The starting design is an antibody Fv set against a STAS-like domain-containing protein from Dysgonomonas, shown here as what may be a single domain. All structures and binding outcomes below come from a model, and none has been measured.

Target: MKISNIIKSNLAITYQQGEKVRDRIIKKLYHGKRATVDCGGLICMTTHFLYPITDLVLLYPKEYLEKHIRFTNISKSNADLLRRCIDNTLKLKESDT

Starting design: VH: QVQLVQSGAEVKKPGSSVKVSCKASGGDLIVFRTSWVRQAPGQGLEWMGWIFPVFGRTNYAQKFQGRVIITADESSNTAYMELNSLKSEDTAVYYCAKTPLGGLRKHKGMFMIGFDIWGQGTMVTVSS VL: DIVLTQTPLSLPVSLGDQASISCRSSQSLLKNNGYNLLHWYLQKPGQSPKLLIYKSSNRASGVPDRFSGSGSGTDFTLKISRVEAEDLGVYFCSQNLSFPQLTFGAGTKLELK

Predicted structure:
């Protein structure tokens, strides 16, 4: 699944755009499939966009997500941002249990 | 944006069952919680239960445990609430409502826990 | 069960008045993350309820800024700075701190004098 096609933009900046991508990932996982998330063609990616997606760590074991979700064509800076958003979200999971 | 459209009004006899449908459009039913809430004439709101289809989870209010069955069908994008052993006290408008699938956030209050979208309601009348 | 007590049950107003509606919880609704899990709905005559305020003080999309929510723990207030005709109806508070269970207050009817 290509992010720019899902959000119909090369700017991945809003929470609502992130929710669309999250929901597509959830559908793939629900049907027992792996989700390949293609970040190609994106000019920017923000925390507002990423947080709905990284919230999946609140619904699934992190190990499961690591095995079943792959991000492709992602810049080093955006991969680092993704990793930070995951870590921040996991801190919320610990405080809310 | 998501819309919820419910089935039409029903008139039922005591002891029978009713099954109310709630069709989602503009979003996939399986990715959000659908709750059922009823309102007797002139009365307040009463939560009945919810379904979270992505995990196959349901939860029912204690008052309705054993009488209510909440299901979802992905192919029709429709949730259902079945209420069995109807009594006159079950005369009410039945609403479906959704809770967004969201994480917990400390900033900007973006975590939505309330029912953000409601169906139009289905009147169920139980009379002899 | 968490009990929500709304006062008043009926609030007669004139258009342009300020209105204030109270919701008191039998238990604190303040979650460890600093959010109060209390929400407000408006049900206009003949309509389904609509989300007005979530997490005590956050306006839902499209809700005018004349609506404000406040409070923490057990005591919560909904205020309308200038009542308009479209604001008439029944206001409900709800909580989901007891998730997976949810409860509603009995409602406050905002009506013309």
């Amino acid at each position: 699944m290509k992010i720019s096609n899902i959000i119909k933009s090369n700017l991945a900046i809003t929470y609502q755009q992130g929710e669309k991508v999250r929901d597509r990932i959830i559908k793939k996982l629900y049907h027992g499939k792996r989700a390949t998330v293609d970040c190609g063609g994106l000019i920017c990616m923000t925390t507002h966009f990423l947080y709905p997606i990284t919230d999946l760590v609140l619904l699934y074991p992190k190990e499961y997500l690591e095995k079943h979700i792959r991000f492709t064509n992602i810049s080093k800076s955006n991969a680092d941002l993704l990793r930070r958003c995951i870590d921040n979200t996991l801190k919320l999971k610990e405080s809310d249990t | 944006q998501v819309q919820l459209v419910q089935s039409g009004a029903e008139v039922k006899k005591p002891g029978s069952s009713v099954k109310v449908s709630c069709k989602a459009s503009g979003g996939d039913l399986i990715v959000f919680r659908t709750s059922w809430v009823r309102q007797a004439p002139g009365q307040g709101l009463e939560w009945m239960g919810w379904i979270f289809p992505v995990f196959g989870r349901t939860n029912y209010a204690q008052k309705f445990q054993g009488r209510v069955i909440i299901t979802a069908d992905e192919s029709s994008n429709t949730a259902y609430m079945e209420l069995n052993s109807l009594k006159s006290e079950d005369t009410a408008v039945y609403y479906c409502a959704k809770t967004p699938l969201g994480g917990l956030r400390k900033h900007k209050g973006m975590f939505m826990i309330g029912f953000d979208i409601w169906g139009q309601g289905t009147m169920v009348t139980v009379s002899s | 069960d968490i009990v929500l007590t709304q006062t008043p049950l009926s609030l007669p107003v004139s258009l342009g008045d300020q209105a204030s509606i109270s919701c008191r919880s039998s238990q604190s609704l303040l979650k460890n993350n600093g959010y109060n899990l209390l929400h407000w709905y408006l049900q206009k005559p003949g309509q389904s309820p609509k989300l007005l305020i979530y997490k005590s003080s956050n306006r839902a999309s499209g809700v005018p800024d004349r609506f404000s929510g406040s409070g923490s723990g057990t005591d919560f207030t909904l205020k309308i700075s200038r009542v308009e005709a479209e604001d008439l109806g029944v206001y409900f508070c709800s909580q989901n701190l007891s998730f997976p269970q949810l409860t509603f207050g009995a409602g406050t009817k905002l009506e013309l004098k």

Numbering runs sequentially along each chain. Binder residues carry a VH or VL label, and unlabelled residues belong to the target.

VH supplies most of the interface, on a largely helical surface. In CDR-H1, VH D28 forms a salt bridge with K27, VH I30 lies against K27 and Y30, and VH V31 meets D23 and I26. In CDR-H2, VH V54 touches I26 while VH F55 covers L59 and Y60. In CDR-H3, VH L101 rests against R22 and L59, and VH R105 lies along Y51 and pairs with D55. Framework residue VH E74 touches Y30 and hydrogen bonds to H31, and VL N33 hydrogen bonds to D96.

Each design is built from, and compared with, the best one so far, called the parent.

## Design 1: VH K108R

With VH K108R in CDR-H3, predicted affinity is essentially unchanged. Neither lysine nor arginine holds a steady contact with the target, so swapping one positive side chain for another appears to matter little here. The parent stays.

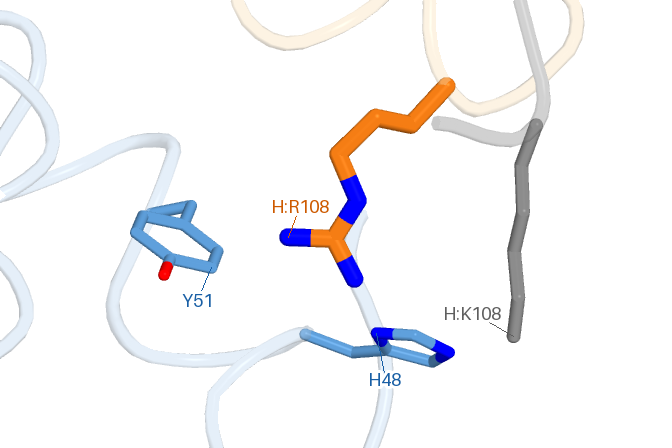
VH K108R near H48 and Y51, with the old side chain in gray, the new one in orange and target residues in blue. The close-ups each come from a single predicted structure, whose polar contacts are dashed; only those that persist from model to model count as bonds in the text.

## Design 2: VH R105Q

The CDR-H3 replacement VH R105Q outperforms the parent in silico. Glutamine keeps the contact with Y51 but gives up the salt bridge to D55. Meanwhile, the backbone of VH L104 gains a hydrogen bond to D55, its side chain reaches L92, and VH K106 meets Y15.

The shorter, neutral side chain may let the loop settle so that its backbone serves D55 instead. An exposed salt bridge can be worth less than it looks, since both charges must shed water to form it. This design becomes the parent.

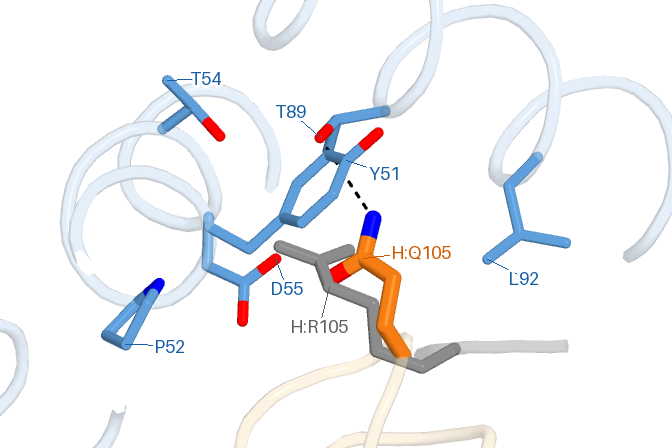
VH R105Q with Y51, D55, L92 and neighboring target residues.

## Design 3: VH F55W

VH F55W, in CDR-H2, is predicted to stabilize the complex greatly. Phenylalanine lay against L59 and Y60. Tryptophan stays on L59 and adds a hydrogen bond to its backbone, which an indole NH can donate and a phenyl ring cannot.

The surrounding loop adjusts too: VH V54 moves from I26 to Y60, VH F52 meets L59, and VH P53 meets Y30. The new bond and the reseated loop probably both contribute. VH W55 is carried forward alongside VH Q105.

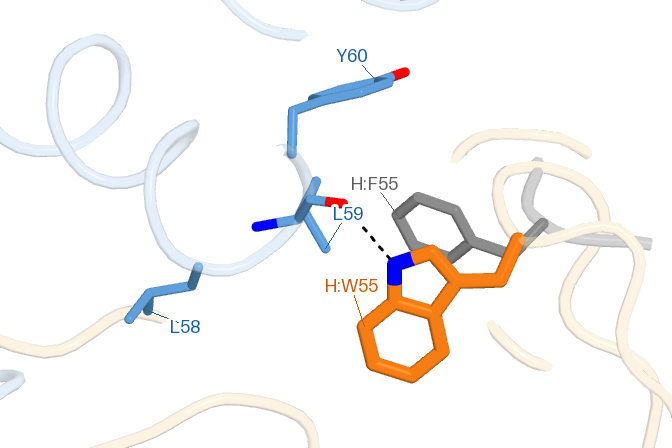
VH F55W beside L58, L59 and Y60.

## Design 4: VH L101V

Shortening a CDR-H3 side chain with VH L101V is expected to reduce affinity sharply. Leucine spans R22 and L59, whereas valine reaches only L59. Some new contacts form nearby, but VH W55 no longer rests on L59 and VH M110 leaves L58. Valine is still hydrophobic, so the likely problem is its shorter reach and different shape. The parent is kept.

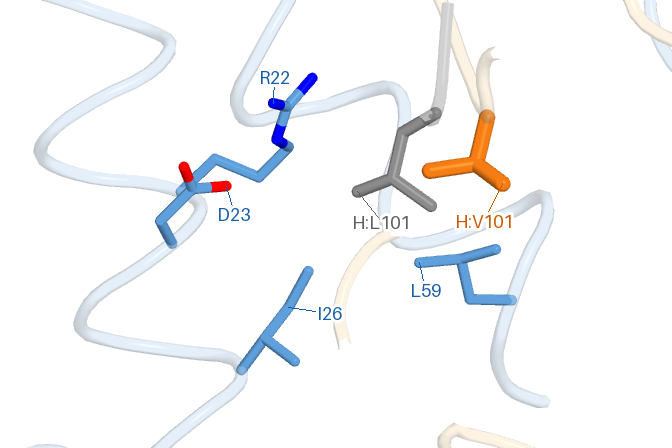
VH L101V among R22, D23, I26 and L59.

## Design 5: VH L101S

VH L101S underperforms by a wide margin in silico. The model cannot place this design with confidence, so there are no new contacts to read. A small, polar serine would presumably leave L59 and the hydrocarbon stem of R22 without the cover leucine gives them. The replacement is dropped.

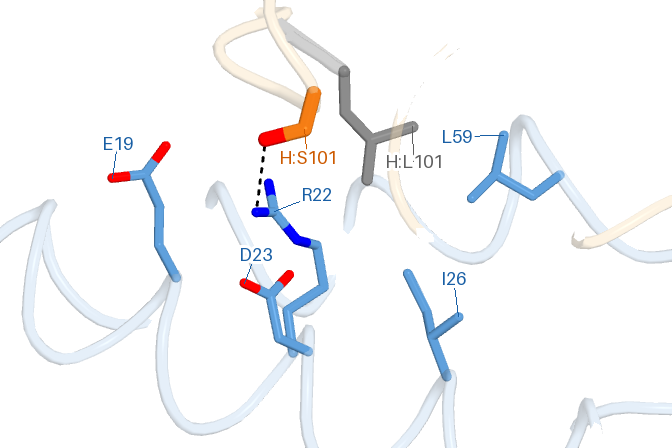
VH L101S with E19, R22, D23, I26 and L59.

## Design 6: VH L101I and G102A

Together, VH L101I and VH G102A are predicted to destabilize the complex. Isoleucine holds L59 but loses R22. At VH 102, glycine and alanine both only graze the target, near Y15 and D55.

Isoleucine matches leucine in size but branches closer to the backbone, as valine does, which may explain why both miss R22. The alanine could also restrict the loop, so the blame cannot be assigned. Neither is kept.

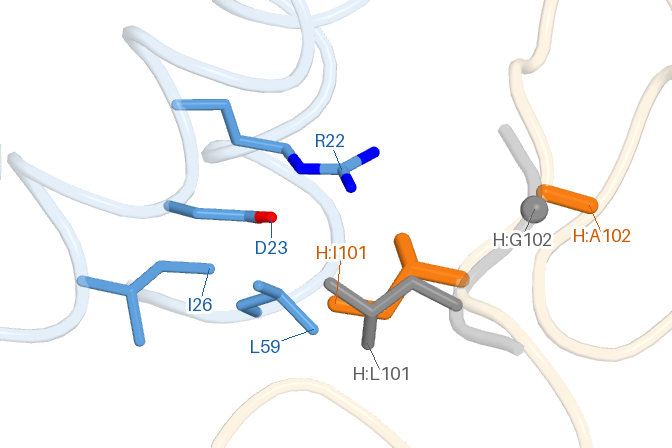
VH L101I and VH G102A, with R22, D23, I26 and L59.

## Design 7: VH D28P

A large drop in affinity is expected from VH D28P in CDR-H1. Aspartate lies against K27 and pairs with its charge, while proline touches D23 instead. Losing the salt bridge is a plausible cause, although proline also constrains the backbone. The parent retains VH D28.

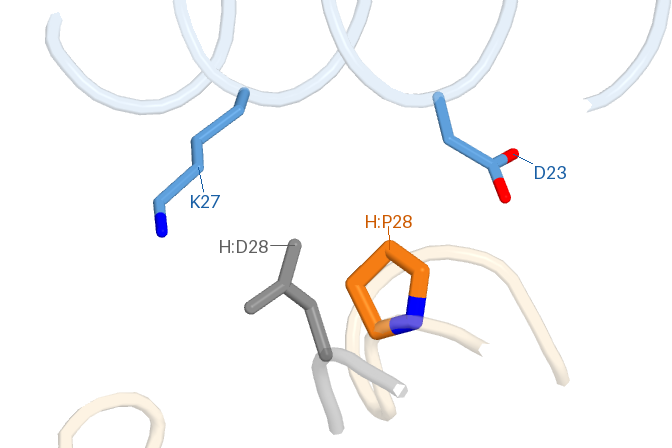
VH D28P beside D23 and K27.

## Design 8: VH H107D

VH H107D, in CDR-H3, heavily underperforms the parent in silico. Histidine only brushes Y15, and aspartate has no steady partner. Elsewhere, VH L104 loses K93 and VH E74 sits closer against H31. These small shifts do not explain so large a loss, though an acid in a loop that binds around D55 may be unfavorable. The parent stands.

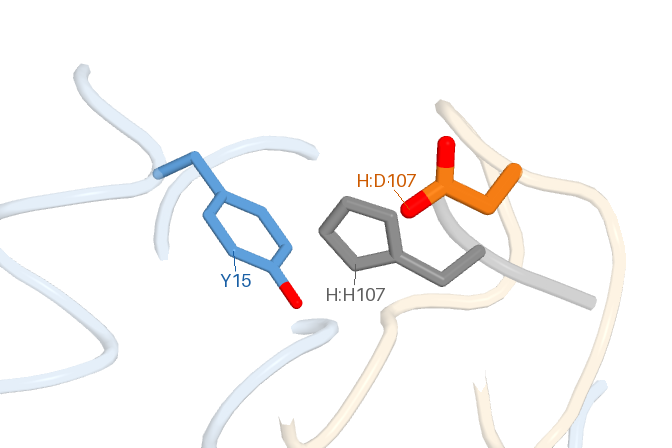
VH H107D near Y15.

## Design 9: VH V54Y

The model predicts that VH V54Y strongly destabilizes the complex. Valine rests on Y60. Tyrosine reaches I26 and L59 and hydrogen bonds to Y60 through its own backbone, while VH W55 picks up Y60 and P61.

However, VH F52 loses L59, VH P53 loses Y30, and VH L104 loses K93. The larger ring seems to win its contacts by pushing CDR-H2 out of a better arrangement. Valine stays.

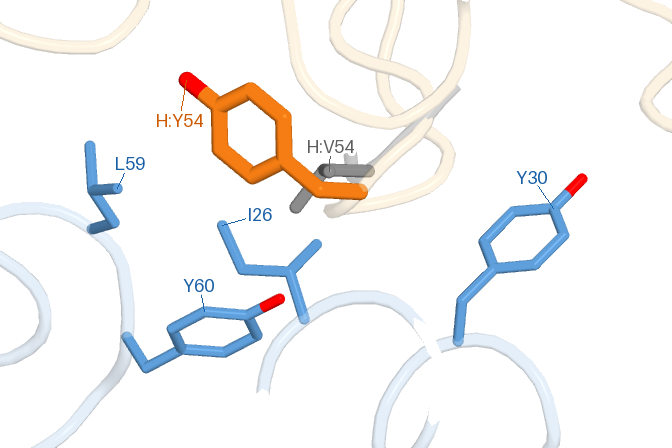
VH V54Y among I26, Y30, L59 and Y60.

## Design 10: VH D28E and F52L

Combining VH D28E with VH F52L is expected to reduce affinity severely. No reliable pose emerges. In the parent, VH D28 pairs with K27 and VH F52 lies on L59. Glutamate keeps the charge but lengthens the side chain, and leucine removes an aromatic ring. Either or both could be responsible, and neither is carried forward.

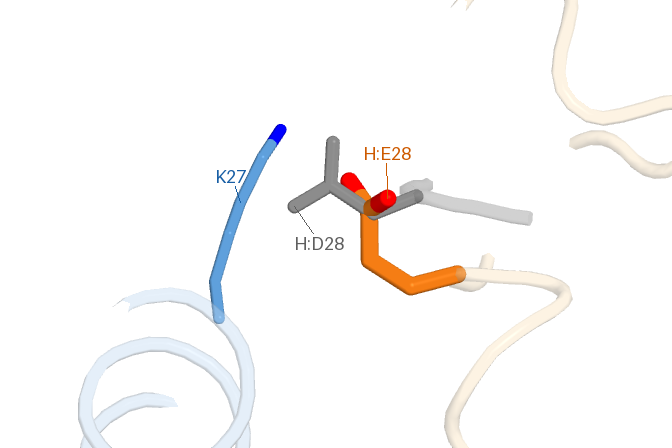
VH D28E near K27.

## Design 11: VH L101E

In silico, VH L101E underperforms badly. Although glutamate might in principle pair with R22, the model finds no convincing way to dock this design. Leucine also covers L59, and a charge against that nonpolar side chain is probably costly. The parent is unchanged.

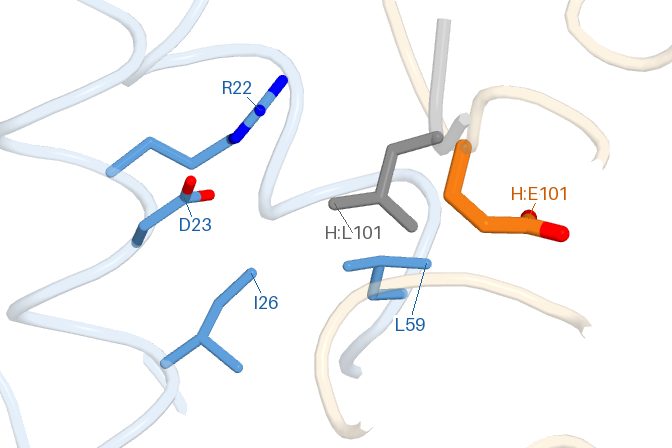
VH L101E with R22, D23, I26 and L59.

## Design 12: VH L101K

VH L101K is predicted to destabilize the complex severely. Its pose is also too uncertain to interpret. Lysine has a long hydrocarbon stem, but it would bring a positive charge close to R22. With both charges faring poorly, the site appears to want a nonpolar occupant, and leucine remains.

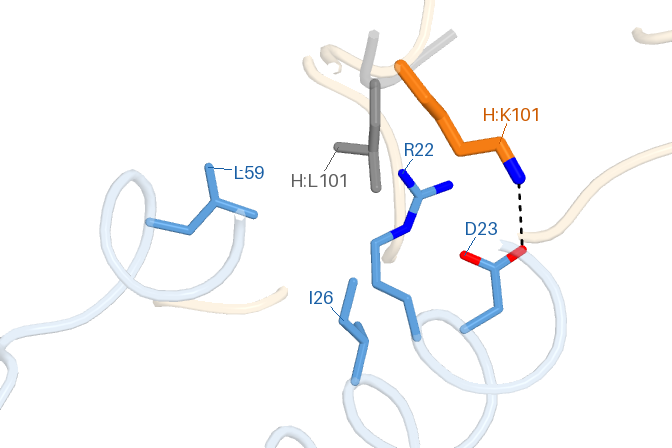
VH L101K with R22, D23, I26 and L59.

## Design 13: VH I30V and V31L

The CDR-H1 pair VH I30V and VH V31L leaves expected affinity about the same. Valine at VH 30 keeps Y30 but no longer reaches K27. Leucine at VH 31 meets D23 and I26, just as valine did, and VH E74 settles against H31. Both replacements may be neutral, or their effects may cancel. The parent stays.

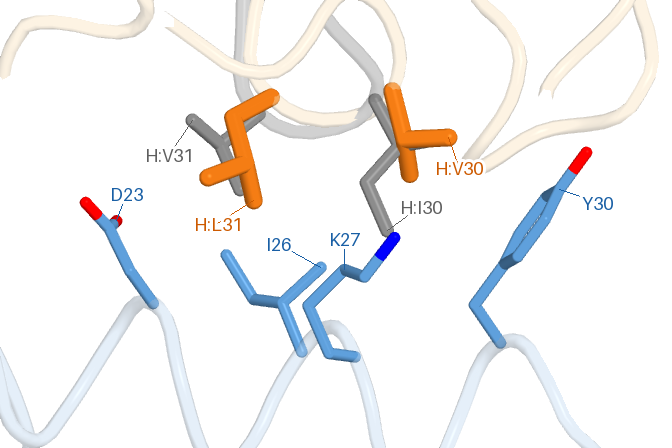
VH I30V and VH V31L against D23, I26, K27 and Y30.

## Design 14: VH V31L and L104G

VH V31L together with VH L104G is expected to enhance affinity. VH 31 keeps D23 and I26. Glycine at VH 104 gives up leucine's contacts with L58, L92 and K93 but preserves the backbone hydrogen bond to D55. VH K108 now reaches L92, and VH E74 rests against H31.

Glycine may let CDR-H3 take a more comfortable shape around D55. The leucine at VH 31 is never tested alone, however, and neither is the glycine, so the credit belongs to the pair. Both enter the new parent.

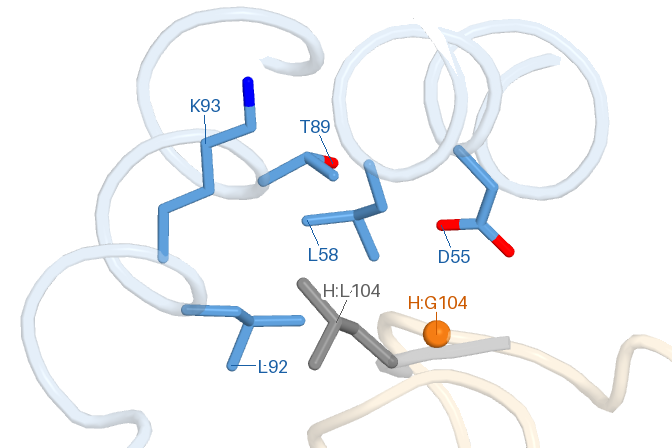
VH L104G with D55, L58, T89, L92 and K93.

## Design 15: VH M110N and VL K31H

Pairing VH M110N in CDR-H3 with VL K31H in CDR-L1 is predicted to be strongly destabilizing. Methionine lies across D55, L58 and L59, while the shorter, polar asparagine just skims L58. The parent's VL K31 forms a salt bridge with D96, but histidine finds no lasting contact. VH K108 also leaves L92, although VH W55 gains Y60 and P61.

Nonpolar cover and a charge pair disappear together, so their costs cannot be separated. Both replacements are discarded.

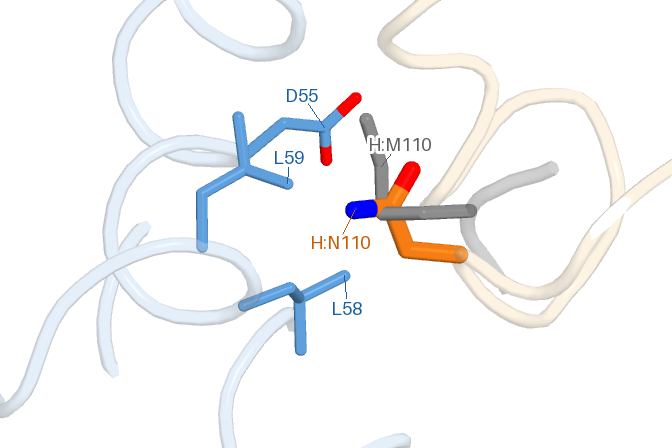
VH M110N beside D55, L58 and L59.

## Design 16: VH G103A

Adding a methyl group with VH G103A underperforms in silico. Both residues make only glancing contact with Y15 and D55, so the contacts offer no explanation. This part of CDR-H3 may need a backbone shape that glycine adopts more easily. The parent keeps its glycine.

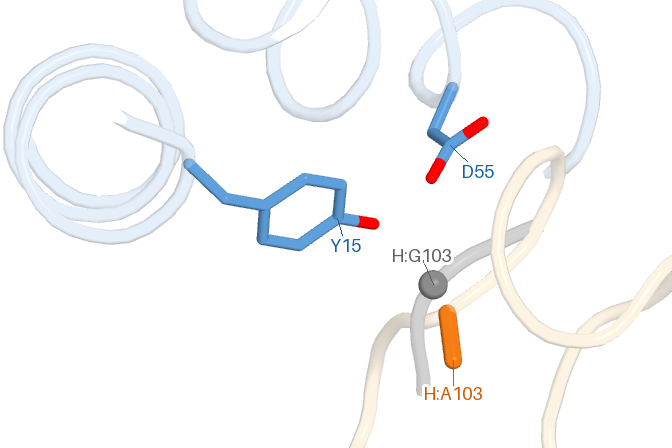
VH G103A near Y15 and D55.

## Design 17: VH G104E

VH G104E is expected to reduce affinity greatly. The backbone hydrogen bond to D55 is lost, glutamate only brushes Y15, and VH Q105 comes away from Y51. Leucine kept that bond at this position, so size alone is an unlikely cause. Repulsion between glutamate and D55 fits better. Glycine is retained.

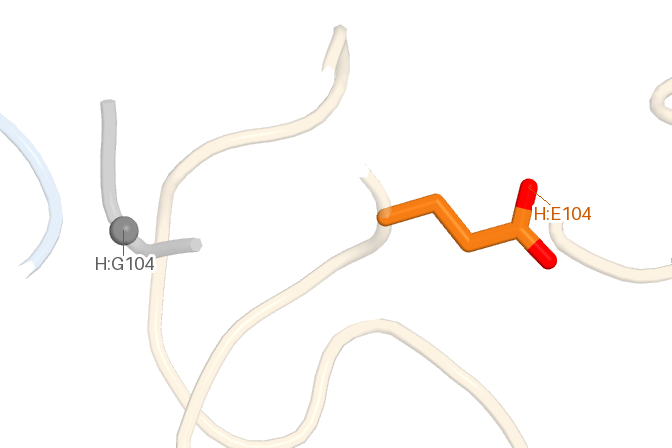
VH G104E, with the old binder laid onto the new pose and no target residue close enough to be drawn.

## Design 18: VH L101Y and K108Q

The combination of VH L101Y and VH K108Q substantially underperforms the parent in silico. Tyrosine keeps R22 and L59, adds D55, and hydrogen bonds to the D55 backbone. Glutamine at VH 108 largely withdraws from L92, where lysine rested.

The ring may crowd the site, or the loss of the lysine may outweigh the added contacts. This design cannot distinguish the two, and the parent stands.

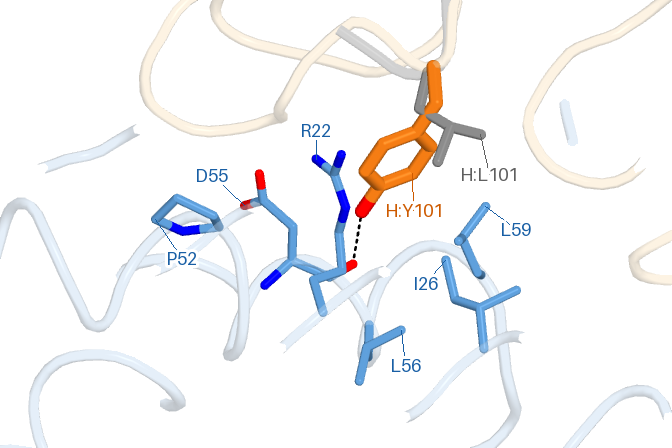
VH L101Y among R22, D55, L59 and neighboring target residues.

## The resulting Fv

The best overall is design 14, which carries VH V31L, F55W, L104G and R105Q with VL unchanged. It far outperforms the starting design in silico, and its interface is modelled with confidence.

Final design: VH: QVQLVQSGAEVKKPGSSVKVSCKASGGDLILFRTSWVRQAPGQGLEWMGWIFPVWGRTNYAQKFQGRVIITADESSNTAYMELNSLKSEDTAVYYCAKTPLGGGQKHKGMFMIGFDIWGQGTMVTVSS VL: DIVLTQTPLSLPVSLGDQASISCRSSQSLLKNNGYNLLHWYLQKPGQSPKLLIYKSSNRASGVPDRFSGSGSGTDFTLKISRVEAEDLGVYFCSQNLSFPQLTFGAGTKLELK

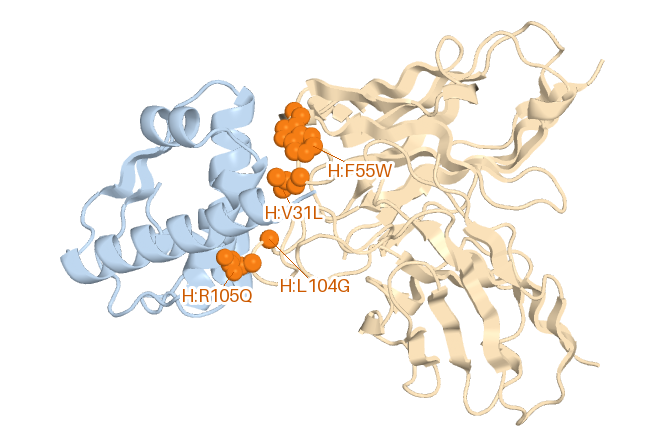
The whole final complex, with the target in pale blue, the binder in pale orange and side chains that differ from the start as orange spheres.

## What the target wants

The predictions favor nonpolar side chains fitted closely around L59. Leucine at VH 101 spans R22 and L59, and every design replacing it fares worse. Tryptophan at VH 55 hydrogen bonds to the L59 backbone and gives the largest predicted gain. VH F52 and VH M110 also cover L59, though each is only replaced as part of a pair. A compact valine at VH 54 suits Y60 better than tyrosine does.

Around D55, the model favors hydrogen bonds from the CDR-H3 backbone, made in the final design by VH G104 and VH Q105. That neutral glutamine also lies against Y51 and L92 and hydrogen bonds to the N88 backbone, while VH K108 adds cover on L92. Glycine is preferred over alanine at VH 103.

Along the helix from D23 to H31, the favored design uses aliphatic residues at VH 30 and 31, with some apparent freedom in size, and VH E74 against Y30 and H31. It also keeps the salt bridges from VH D28 to K27 and from VL K31 to D96.

The predictions argue against small, polar or charged residues at VH 101, acids at VH 104 or 107, proline at VH 28, and a bulky ring at VH 54 that adds contacts while displacing its neighbors.